Engineer: The target is a bacterial YlxP-like protein: MIVGIANIKLKFFTPHSLKEKRQIVKSLISKIMQHNVSVAEVGENDKWQLCELGIAAVGSDKKIVDSTFNSILKQIEQDGRAEIIDINIEIL

The starting binder is a nanobody: QVQLQESGGGLVQPGGSLRLSCAASGSNLDAILRGWYRQDPGKGRELVALIFEEGPRIYAGSVKGRFTISRDNAKNTVYLEMSSLKPEDTAVYYCNAHPGPPGKGVGKFWGQGTQVTVSS

Co-folded model of the target and the binder:
């Protein structure tokens, strides 16, 4: 059993308020959850241009966990509402 | 310990091109080359480009369409092809790596950096 953790820092271009940012974040979290992972906003909650997501994935091997994170990264990029400005990935 | 060596920086005119290289040596089986960051004096490091094995390539918005990241696994080297360079691209460029084996440490490994200067 392999557990992976990802911290992803995001910057948003369009929101004019915390309410608008939180709607985008909620939408992204909903899409990310479809990958059968645990995901939450873990930082920058009071900033309307910034967000930090924490993601945990479980797989039978490292390749499966890596594939899950790669799919999530592609999804965030294709969504287009946020720019990825930093990532840290750790395999436990 | 893994050692990261950046090369390919220099002085170039606006609109010019450079290719940066980052080679890992030593016990590099313990490190995954990840990408490039850059830093102006007195500022924090900002993401430029990341490459994931069998995964996406990710670029900062300011460099999309101008920079290309690639990897040569046989040489254990990551490249940054920079074109249409602007004065705003002037910075020290660092490559980074993450620990490879599970549970074998935390954080990022950095090279010593290579200076890129874009000026007329």
């Amino acid at each position: 059993m392999i557990v992976g953790i990802a911290n992803i820092k995001l910057k948003f271009f369009t929101p004019h308020s915390l309410k608008e940012k939180r709607q985008i974040v909620k939408s992204l979290i909903s899409k990310i959850m479809q990958h059968n992972v645990s995901v939450a906003e873990v930082g920058e909650n009071d900033k309307w241009q910034l967000c930090e997501l924490g993601i945990a994935a479980v797989g039978s091997d490292k390749k499966i966990v890596d594939s899950t994170f790669n799919s999530i990264l592609k999804q965030i990029e294709q969504d287009g509402r946020a720019e990825i400005i930093d990532i840290n990935i750790e395999i436990l | 310990q893994v050692q990261l060596q950046e090369s390919g920086g220099g002085l170039v005119q606006p609109g010019g091109s450079l290719r940066l290289s980052c080679a890992a040596s030593g016990s590099n089986l313990d490190a995954i080359l990840r990408g490039w960051y850059r830093q102006d004096p007195g500022k924090g490091r900002e993401l430029v480009a990341l490459i994931f094995e069998e995964g996406p390539r990710i670029y900062a918005g300011s460099v999309k369409g101008r920079f290309t990241i690639s990897r040569d696994n046989a040489k254990n080297t990551v490249y940054l092809e920079m074109s249409s360079l602007k004065p705003e691209d002037t910075a020290v460029y660092y490559c980074n790596a993450h620990p490879g084996p599970p549970g074998k440490g935390v954080g990022k490994f950095w090279g010593q950096g290579t200076q890129v200067t874009v000026s007329s």

How does it sit?

Analyst: Across a target helix and strand. The binder's CDR2, including Phe52 and Ile58, covers a hydrophobic patch around target Leu73, Ile84, Ile87 and Ile89. Framework Tyr37 and CDR3 Lys108 both engage target Asp86. All structures and outcomes here are computed, with no experimental measurement. Numbering runs sequentially along each chain, without an antibody scheme.

Engineer: Would ordering Leu50→Pro, Phe52→Tyr and Gly100→Arg give me a better binder?

Analyst: No, a far worse one is predicted, with no reliable pose. In CDR2, Leu50 and Phe52 originally cover target Ile87. Proline may distort their strand, and the CDR3 arginine may repel target Lys62, but the swaps can't be separated.

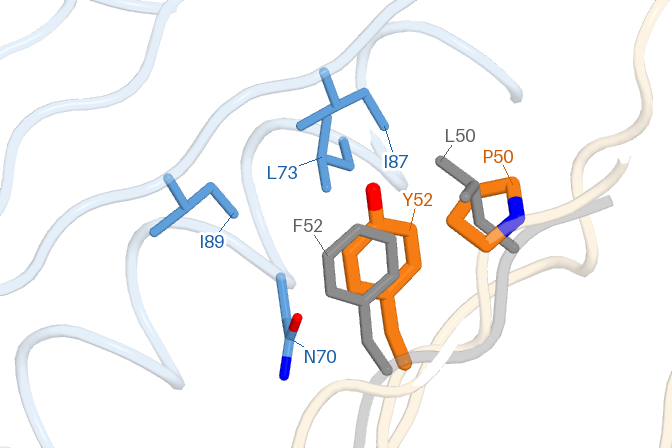
Phe52→Tyr and Leu50→Pro near target Leu73, Ile87 and Ile89, with old side chains gray, new ones orange and target residues blue. Here and below, any dashes link polar atoms that lie close in one sampled model; the text goes by what most predictions agree on, which may be fewer bonds.

Engineer: Do Ile32→Leu and Lys108→Arg leave the target bound more firmly?

Analyst: Yes, more firmly in the prediction, so this becomes the current lead. In CDR1, Ile32 only grazes target Lys62, whereas leucine rests against Asp66 and Phe69. Arg108 keeps the Asp86 salt bridge, lies along Asn88 and hydrogen-bonds to the Ile87 backbone, plausibly because its broad tip offers more donors. Binder Asp30 also pairs with target Lys62.

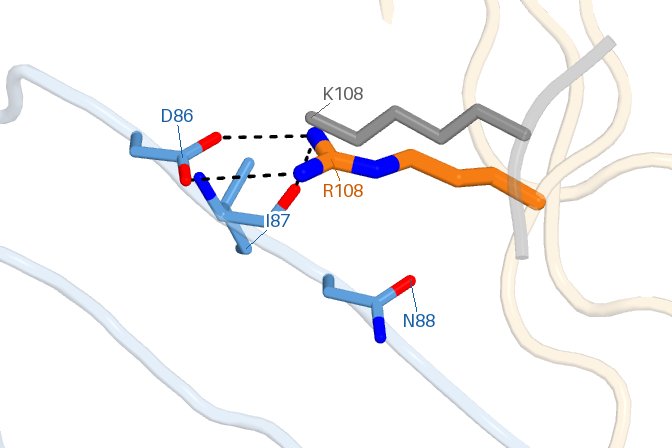
Lys108→Arg beside target Asp86, Ile87 and Asn88.

Engineer: What happens to binding with Asp30→Pro, His98→Gln, Pro99→Tyr and Pro102→Ala?

Analyst: It is predicted to deteriorate. In CDR3, Gln98 gains hydrogen bonds to the target's strand backbone, but Tyr99 loses proline's fit against Lys62 and Ile89 through Ile91, and Ala102 hardly reaches Ile91. Pro30 gives up the Lys62 salt bridge. The losses may outweigh the gain.

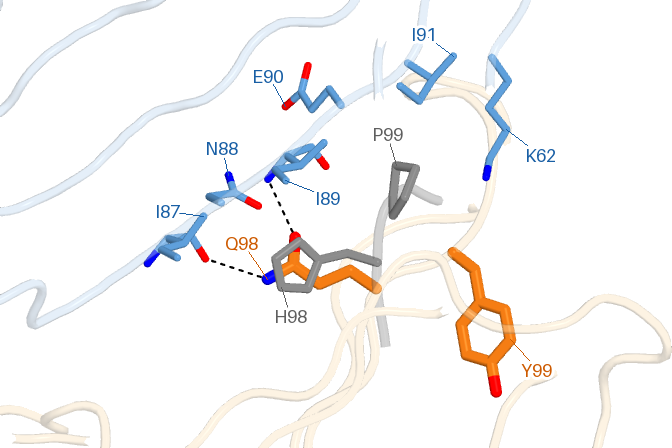
His98→Gln and Pro99→Tyr near target Lys62 and Ile87 through Ile91.

Engineer: Would Glu54→Tyr, Ile58→Lys and Pro99→Leu make it bind any differently?

Analyst: Yes, far more weakly by prediction, and no dependable pose emerges. Glu54 only brushes target Asn70, but Pro99 fits against the strand and Ile58 against Ile84. Putting a charge beside that hydrophobic residue is one plausible cause.

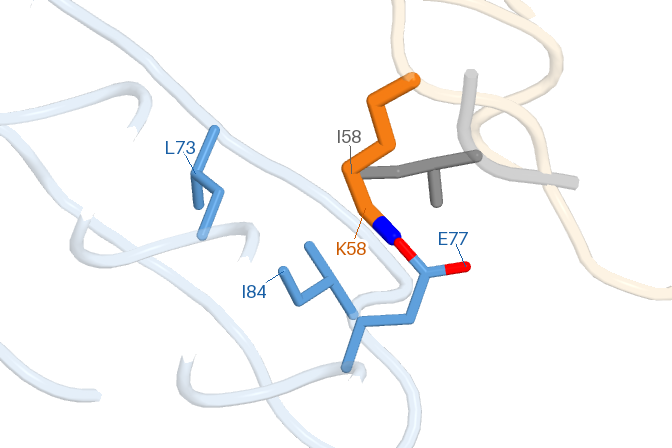
Ile58→Lys near target Leu73, Glu77 and Ile84.

Engineer: Would Asp30→Glu with Gly107→Arg give me a better binder?

Analyst: No, a much worse one is expected, without a settled pose. Glutamate keeps the charge Asp30 offers target Lys62, though with longer reach. Arginine might crowd the strand that Gly107 skims around Asn88. The contacts don't establish a cause.

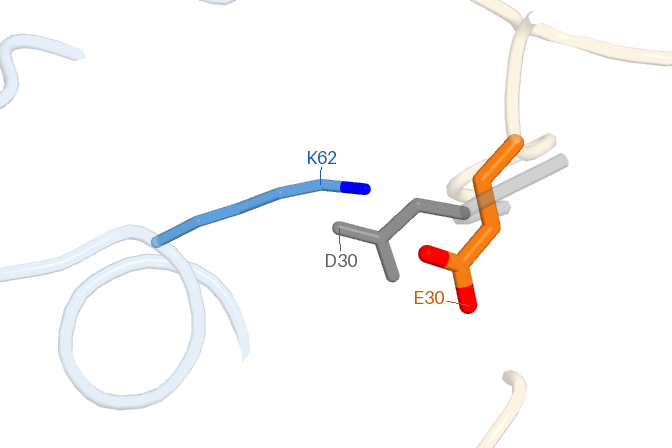
Asp30→Glu beside target Lys62.

Engineer: I'm curious whether Glu54→Tyr, Arg57→Thr, His98→Gln and Lys104→His hold the target more firmly.

Analyst: Yes, the modelled hold is firmer, and all are carried forward. Tyr54 lies along the target helix at Lys63, Asp66 and Ser67, where glutamate had little contact. Thr57 adds a backbone hydrogen bond with Lys74. Where histidine leaned on the target strand, Gln98 bonds to the backbone of Ile87 and Ile89; an amide suits an exposed strand edge. Position 104 stays clear of the target, and Asp30 lets go of Lys62. Tyr54 and Gln98 both appeared in losing trials, so context matters.

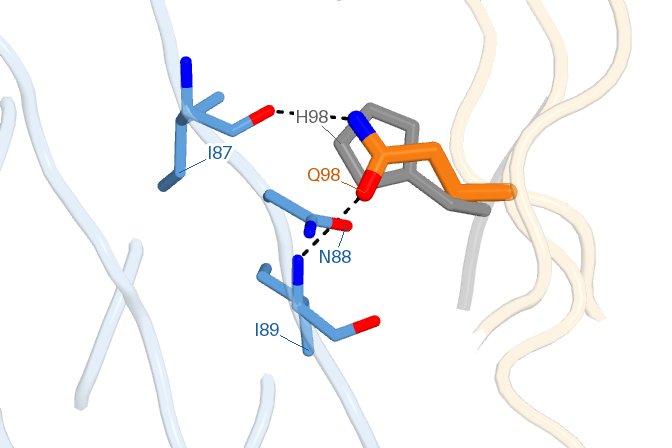
His98→Gln along target Ile87, Asn88 and Ile89.

Engineer: What happens with Phe52→Val, Tyr59→Phe and Pro99→Ile?

Analyst: Predicted binding deteriorates sharply, and the pose moves. Phe52 spans target Asp66, Asn70 and Leu73, while the smaller valine reaches only Leu73, perhaps leaving the helix poorly supported. Position 59 loses its backbone bond with Glu77, and position 99 its faint touch on Lys62.

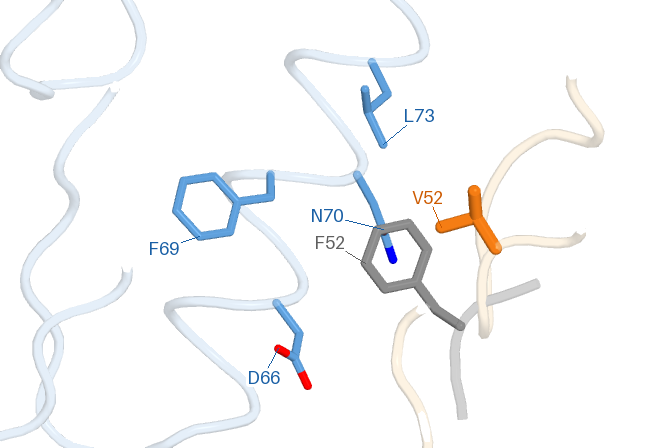
Phe52→Val near target Asp66, Phe69, Asn70 and Leu73.

Engineer: Would Gln98→Tyr and Arg108→Leu change binding?

Analyst: Yes, it is computed to be far weaker, with no trustworthy pose. Both original residues hydrogen-bond to the target's strand backbone, and Arg108 also pairs with Asp86. Leucine's side chain can do neither, and tyrosine may be too bulky to replace the amide.

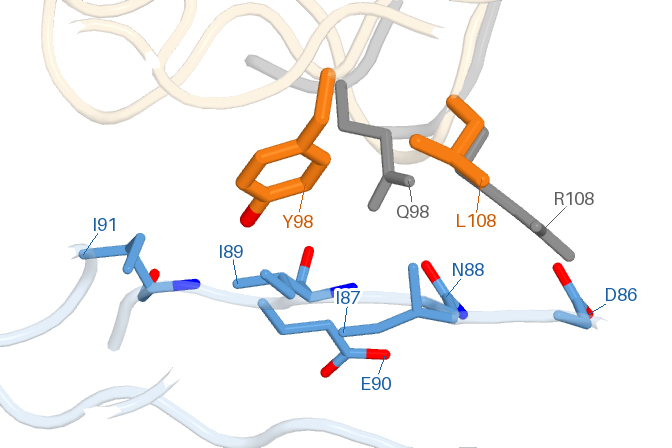
Gln98→Tyr and Arg108→Leu, laid onto the earlier design's pose, beside target Asp86 through Ile91.

Engineer: Would ordering Tyr54→His, Pro56→Thr, Pro102→Met and Arg108→Val get me a better binder?

Analyst: No, the prediction is far worse. His54 trades tyrosine's broad helix contact for a hydrogen bond to target Asp66. Thr56 keeps Asn70 and adds Lys74, while position 102 stays marginal. Val108 forfeits the Asp86 salt bridge and Ile87 backbone bond, and binder Tyr37 loses that backbone too. The weakened strand grip is a likely contributor.

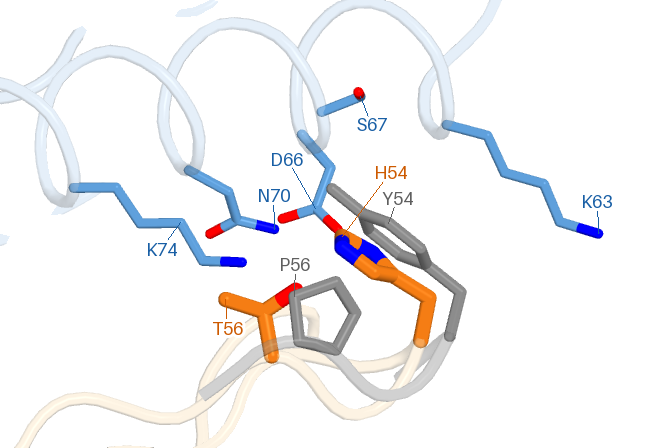
Tyr54→His and Pro56→Thr near target Lys63, Asp66, Asn70 and Lys74.

Engineer: Do Phe52→Tyr and Tyr54→Arg bind the target more firmly than the current lead?

Analyst: No, less firmly in the model, and the pose changes. Tyr52 keeps target Asn70 and Leu73 but loses Asp66. Arg54 abandons the helix surface tyrosine covered, possibly repelled by target Lys62 and Lys63.

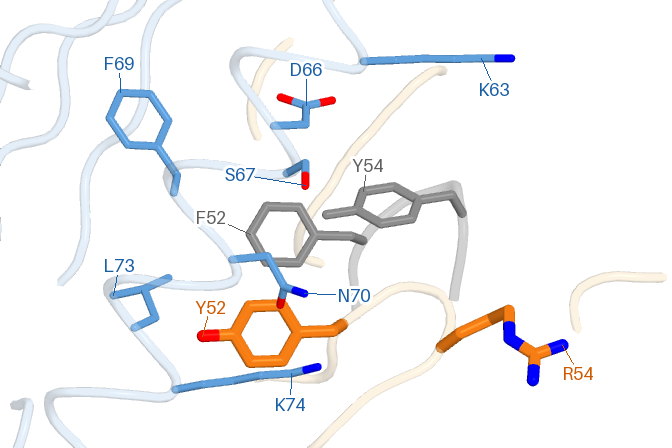
Phe52→Tyr and Tyr54→Arg along the target helix from Lys63 to Lys74.

Engineer: What happens when the binder carries Pro56→Asp, Ile58→Phe and Val106→Thr?

Analyst: Binding is predicted to improve, making this the current lead. Ile58 contacts target Leu73 and Lys74; phenylalanine keeps those and extends to Glu77 and Ile84, bridging helix and strand. Asp56 touches Asn70 less than proline did, and Thr106 just reaches Glu90. Binder Glu53 also pairs with target Lys62. The larger hydrophobic ring is an attractive explanation, though it isn't tested alone.

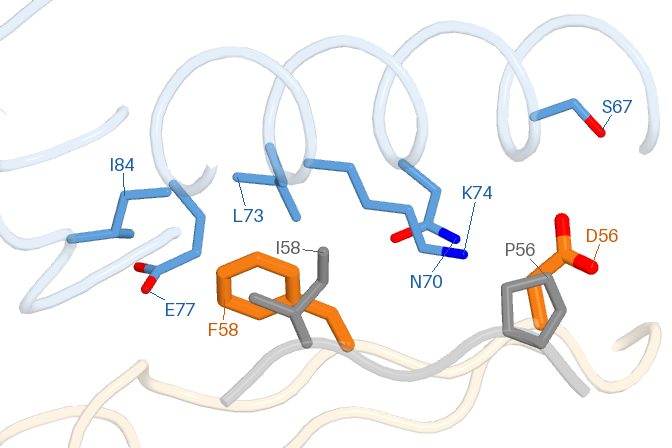
Ile58→Phe and Pro56→Asp near target Asn70, Leu73, Lys74, Glu77 and Ile84.

Engineer: Would Leu29→Ser, Asp30→Pro and Gly107→Glu make any difference?

Analyst: No, essentially none is predicted, so the current lead stays. None of these loop positions holds a lasting contact before or after. Asp30 has already left target Lys62, which may be why proline is tolerated now.

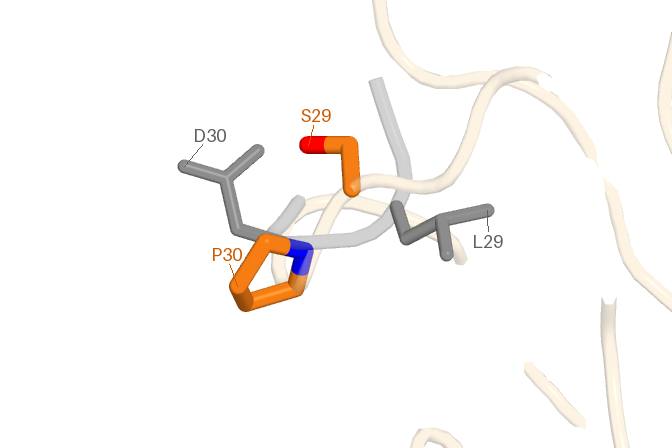
Leu29→Ser and Asp30→Pro, with no target residue close enough to draw.

Engineer: Would Phe52→Arg, Gln98→His and Arg108→His give me a better binder?

Analyst: No, a far worse one is predicted, with no convincing placement. Arginine brings charge to where Phe52 meets target Asp66, Asn70 and Ile89. The histidines may fail to reproduce the strand hydrogen bonds, and mostly neutral His108 is a poor partner for Asp86.

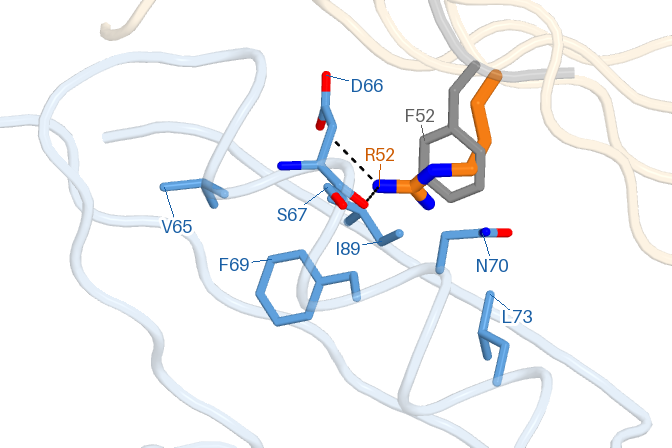
Phe52→Arg among target Asp66, Phe69, Asn70, Leu73 and Ile89.

Engineer: Is the target held more firmly with Leu29→Ser, Gly105→Tyr and Gly107→Glu?

Analyst: No, about as firmly in the prediction, and they aren't kept. Tyr105 gains only a glancing contact with target Glu90, and the other positions remain off the interface. An aromatic ring apparently adds little with no surface to cover.

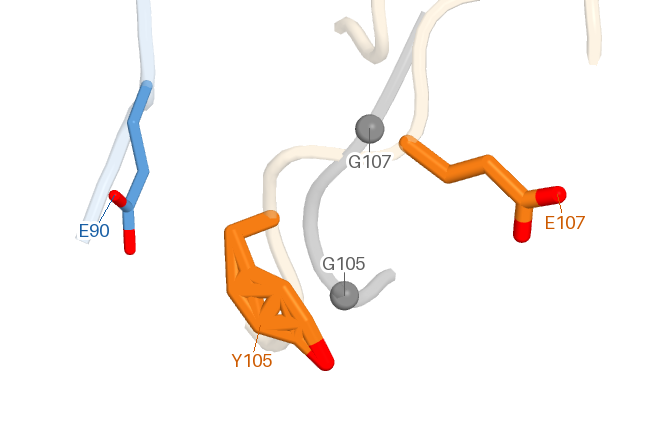
Gly105→Tyr and Gly107→Glu near target Glu90.

Engineer: What happens with Phe52→Ile, Gly100→Glu, Thr106→Tyr and Arg108→Lys?

Analyst: Expected binding deteriorates greatly, and the pose is unresolved. Positions 100 and 106 were peripheral, near target Ile91 and Glu90. Isoleucine lacks Phe52's flat ring, and lysine keeps Arg108's charge with fewer donors. The starting design docks with Lys108, though, so lysine needn't prevent docking.

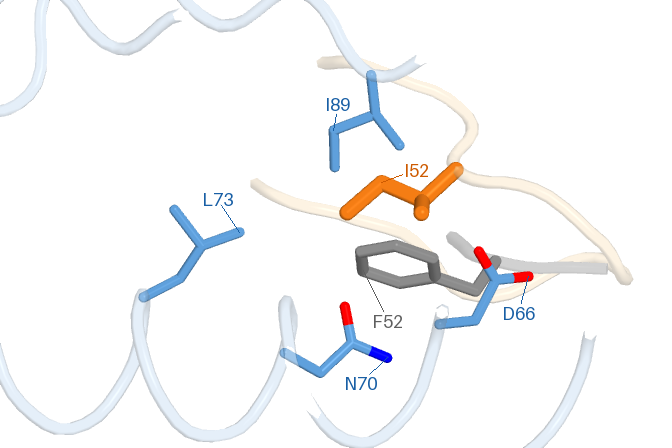
Phe52→Ile near target Asp66, Asn70, Leu73 and Ile89.

Engineer: Would Pro99→Tyr and Pro102→Ala alter binding?

Analyst: No, the modelled binding is essentially unchanged, so neither is adopted. Either residue at 99 merely skims target Ile89, and Ala102 settles against Leu92, which proline grazed. Both swaps were in an earlier losing trial, when Pro99 had more contact to lose.

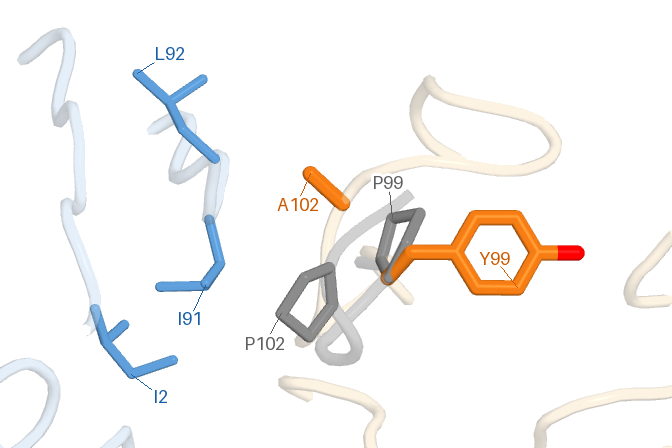
Pro102→Ala and Pro99→Tyr near target Ile2, Ile91 and Leu92.

Engineer: Would ordering Arg34→Met and Gly100→Glu give me a better binder?

Analyst: No, an equivalent one is predicted, and the current lead stands. CDR1 position 34 stays out of contact. Glu100 presses against target Ile91, which glycine only brushed, and forms a salt bridge with Lys62. It also approaches Asp66, and that repulsion may cancel the gain.

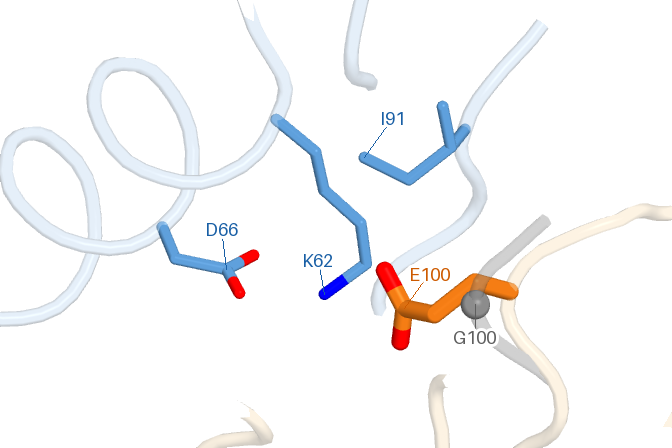
Gly100→Glu near target Lys62, Asp66 and Ile91.

Engineer: Do Tyr59→Trp and Gly100→Asp leave the target more firmly bound?

Analyst: No, less firmly by prediction. Trp59 loses tyrosine's light touch on target Glu77, and Asp100, shorter than glutamate, approaches Lys62 without a salt bridge. Binder Glu53 loses its own bridge to Lys62, and Thr57 its backbone bond with Asn70, so the cost may be indirect.

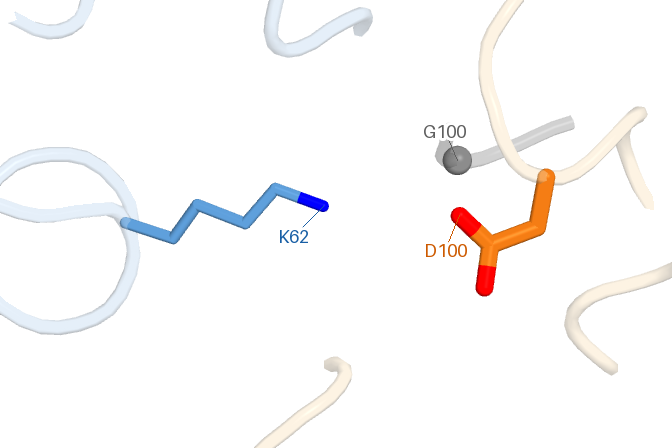
Gly100→Asp near target Lys62, with the old binder laid onto the new pose.

Engineer: What happens with Phe58→Glu and Thr106→Asn?

Analyst: Predicted binding falls steeply. Glu58 gains a salt bridge and hydrogen bond with target Lys74, and Asn106 bonds to Glu90, but the ring's contacts with Glu77 and Ile84 vanish. Exposed polar bonds seemingly can't replace that hydrophobic cover.

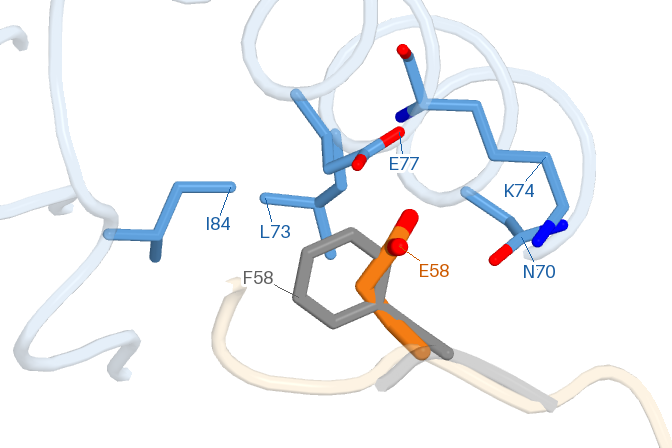
Phe58→Glu near target Leu73, Lys74, Glu77 and Ile84.

Engineer: Which design comes out best overall?

Analyst: The one carrying Ile32→Leu, Glu54→Tyr, Pro56→Asp, Arg57→Thr, Ile58→Phe, His98→Gln, Lys104→His, Val106→Thr and Lys108→Arg. It is predicted to bind far better than the start, with a confidently modelled interface.

Its sequence is: QVQLQESGGGLVQPGGSLRLSCAASGSNLDALLRGWYRQDPGKGRELVALIFEYGDTFYAGSVKGRFTISRDNAKNTVYLEMSSLKPEDTAVYYCNAQPGPPGHGTGRFWGQGTQVTVSS

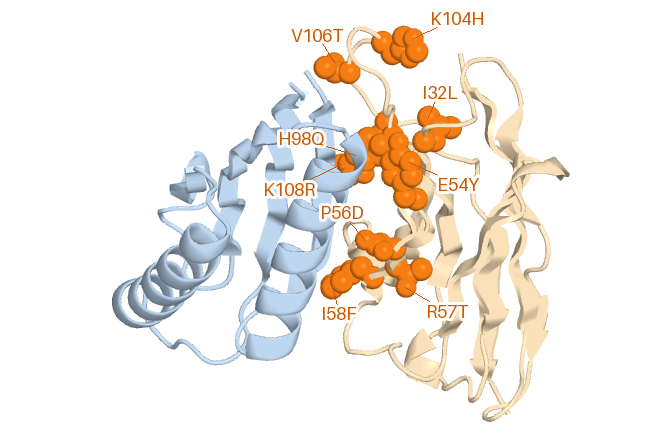
The whole final complex, target pale blue and binder pale orange, with side chains that differ from the start as orange spheres.

Engineer: So what does this target want from a binder?

Analyst: The predictions favor hydrogen bonds along its strand and aromatic cover over its helix. On the strand, that means binder Gln98 for the Ile87 and Ile89 backbone, Arg108 and Tyr37 for Asp86 and the Ile87 backbone, and leucines at 33, 47 and 50 for the isoleucines. On the helix, it means binder Phe52 by Asp66 and Asn70, Tyr54 by Lys62 and Lys63, and Phe58 stretching from Leu73 across to Ile84.

They disfavor charge at binder position 58 and replacing Phe52 or Arg108: every such trial loses, although each includes other swaps. Changes at binder positions 29, 34, 105 and 107 bring no predicted gain, and a new salt bridge offers little if it sits beside a like charge or displaces hydrophobic contact.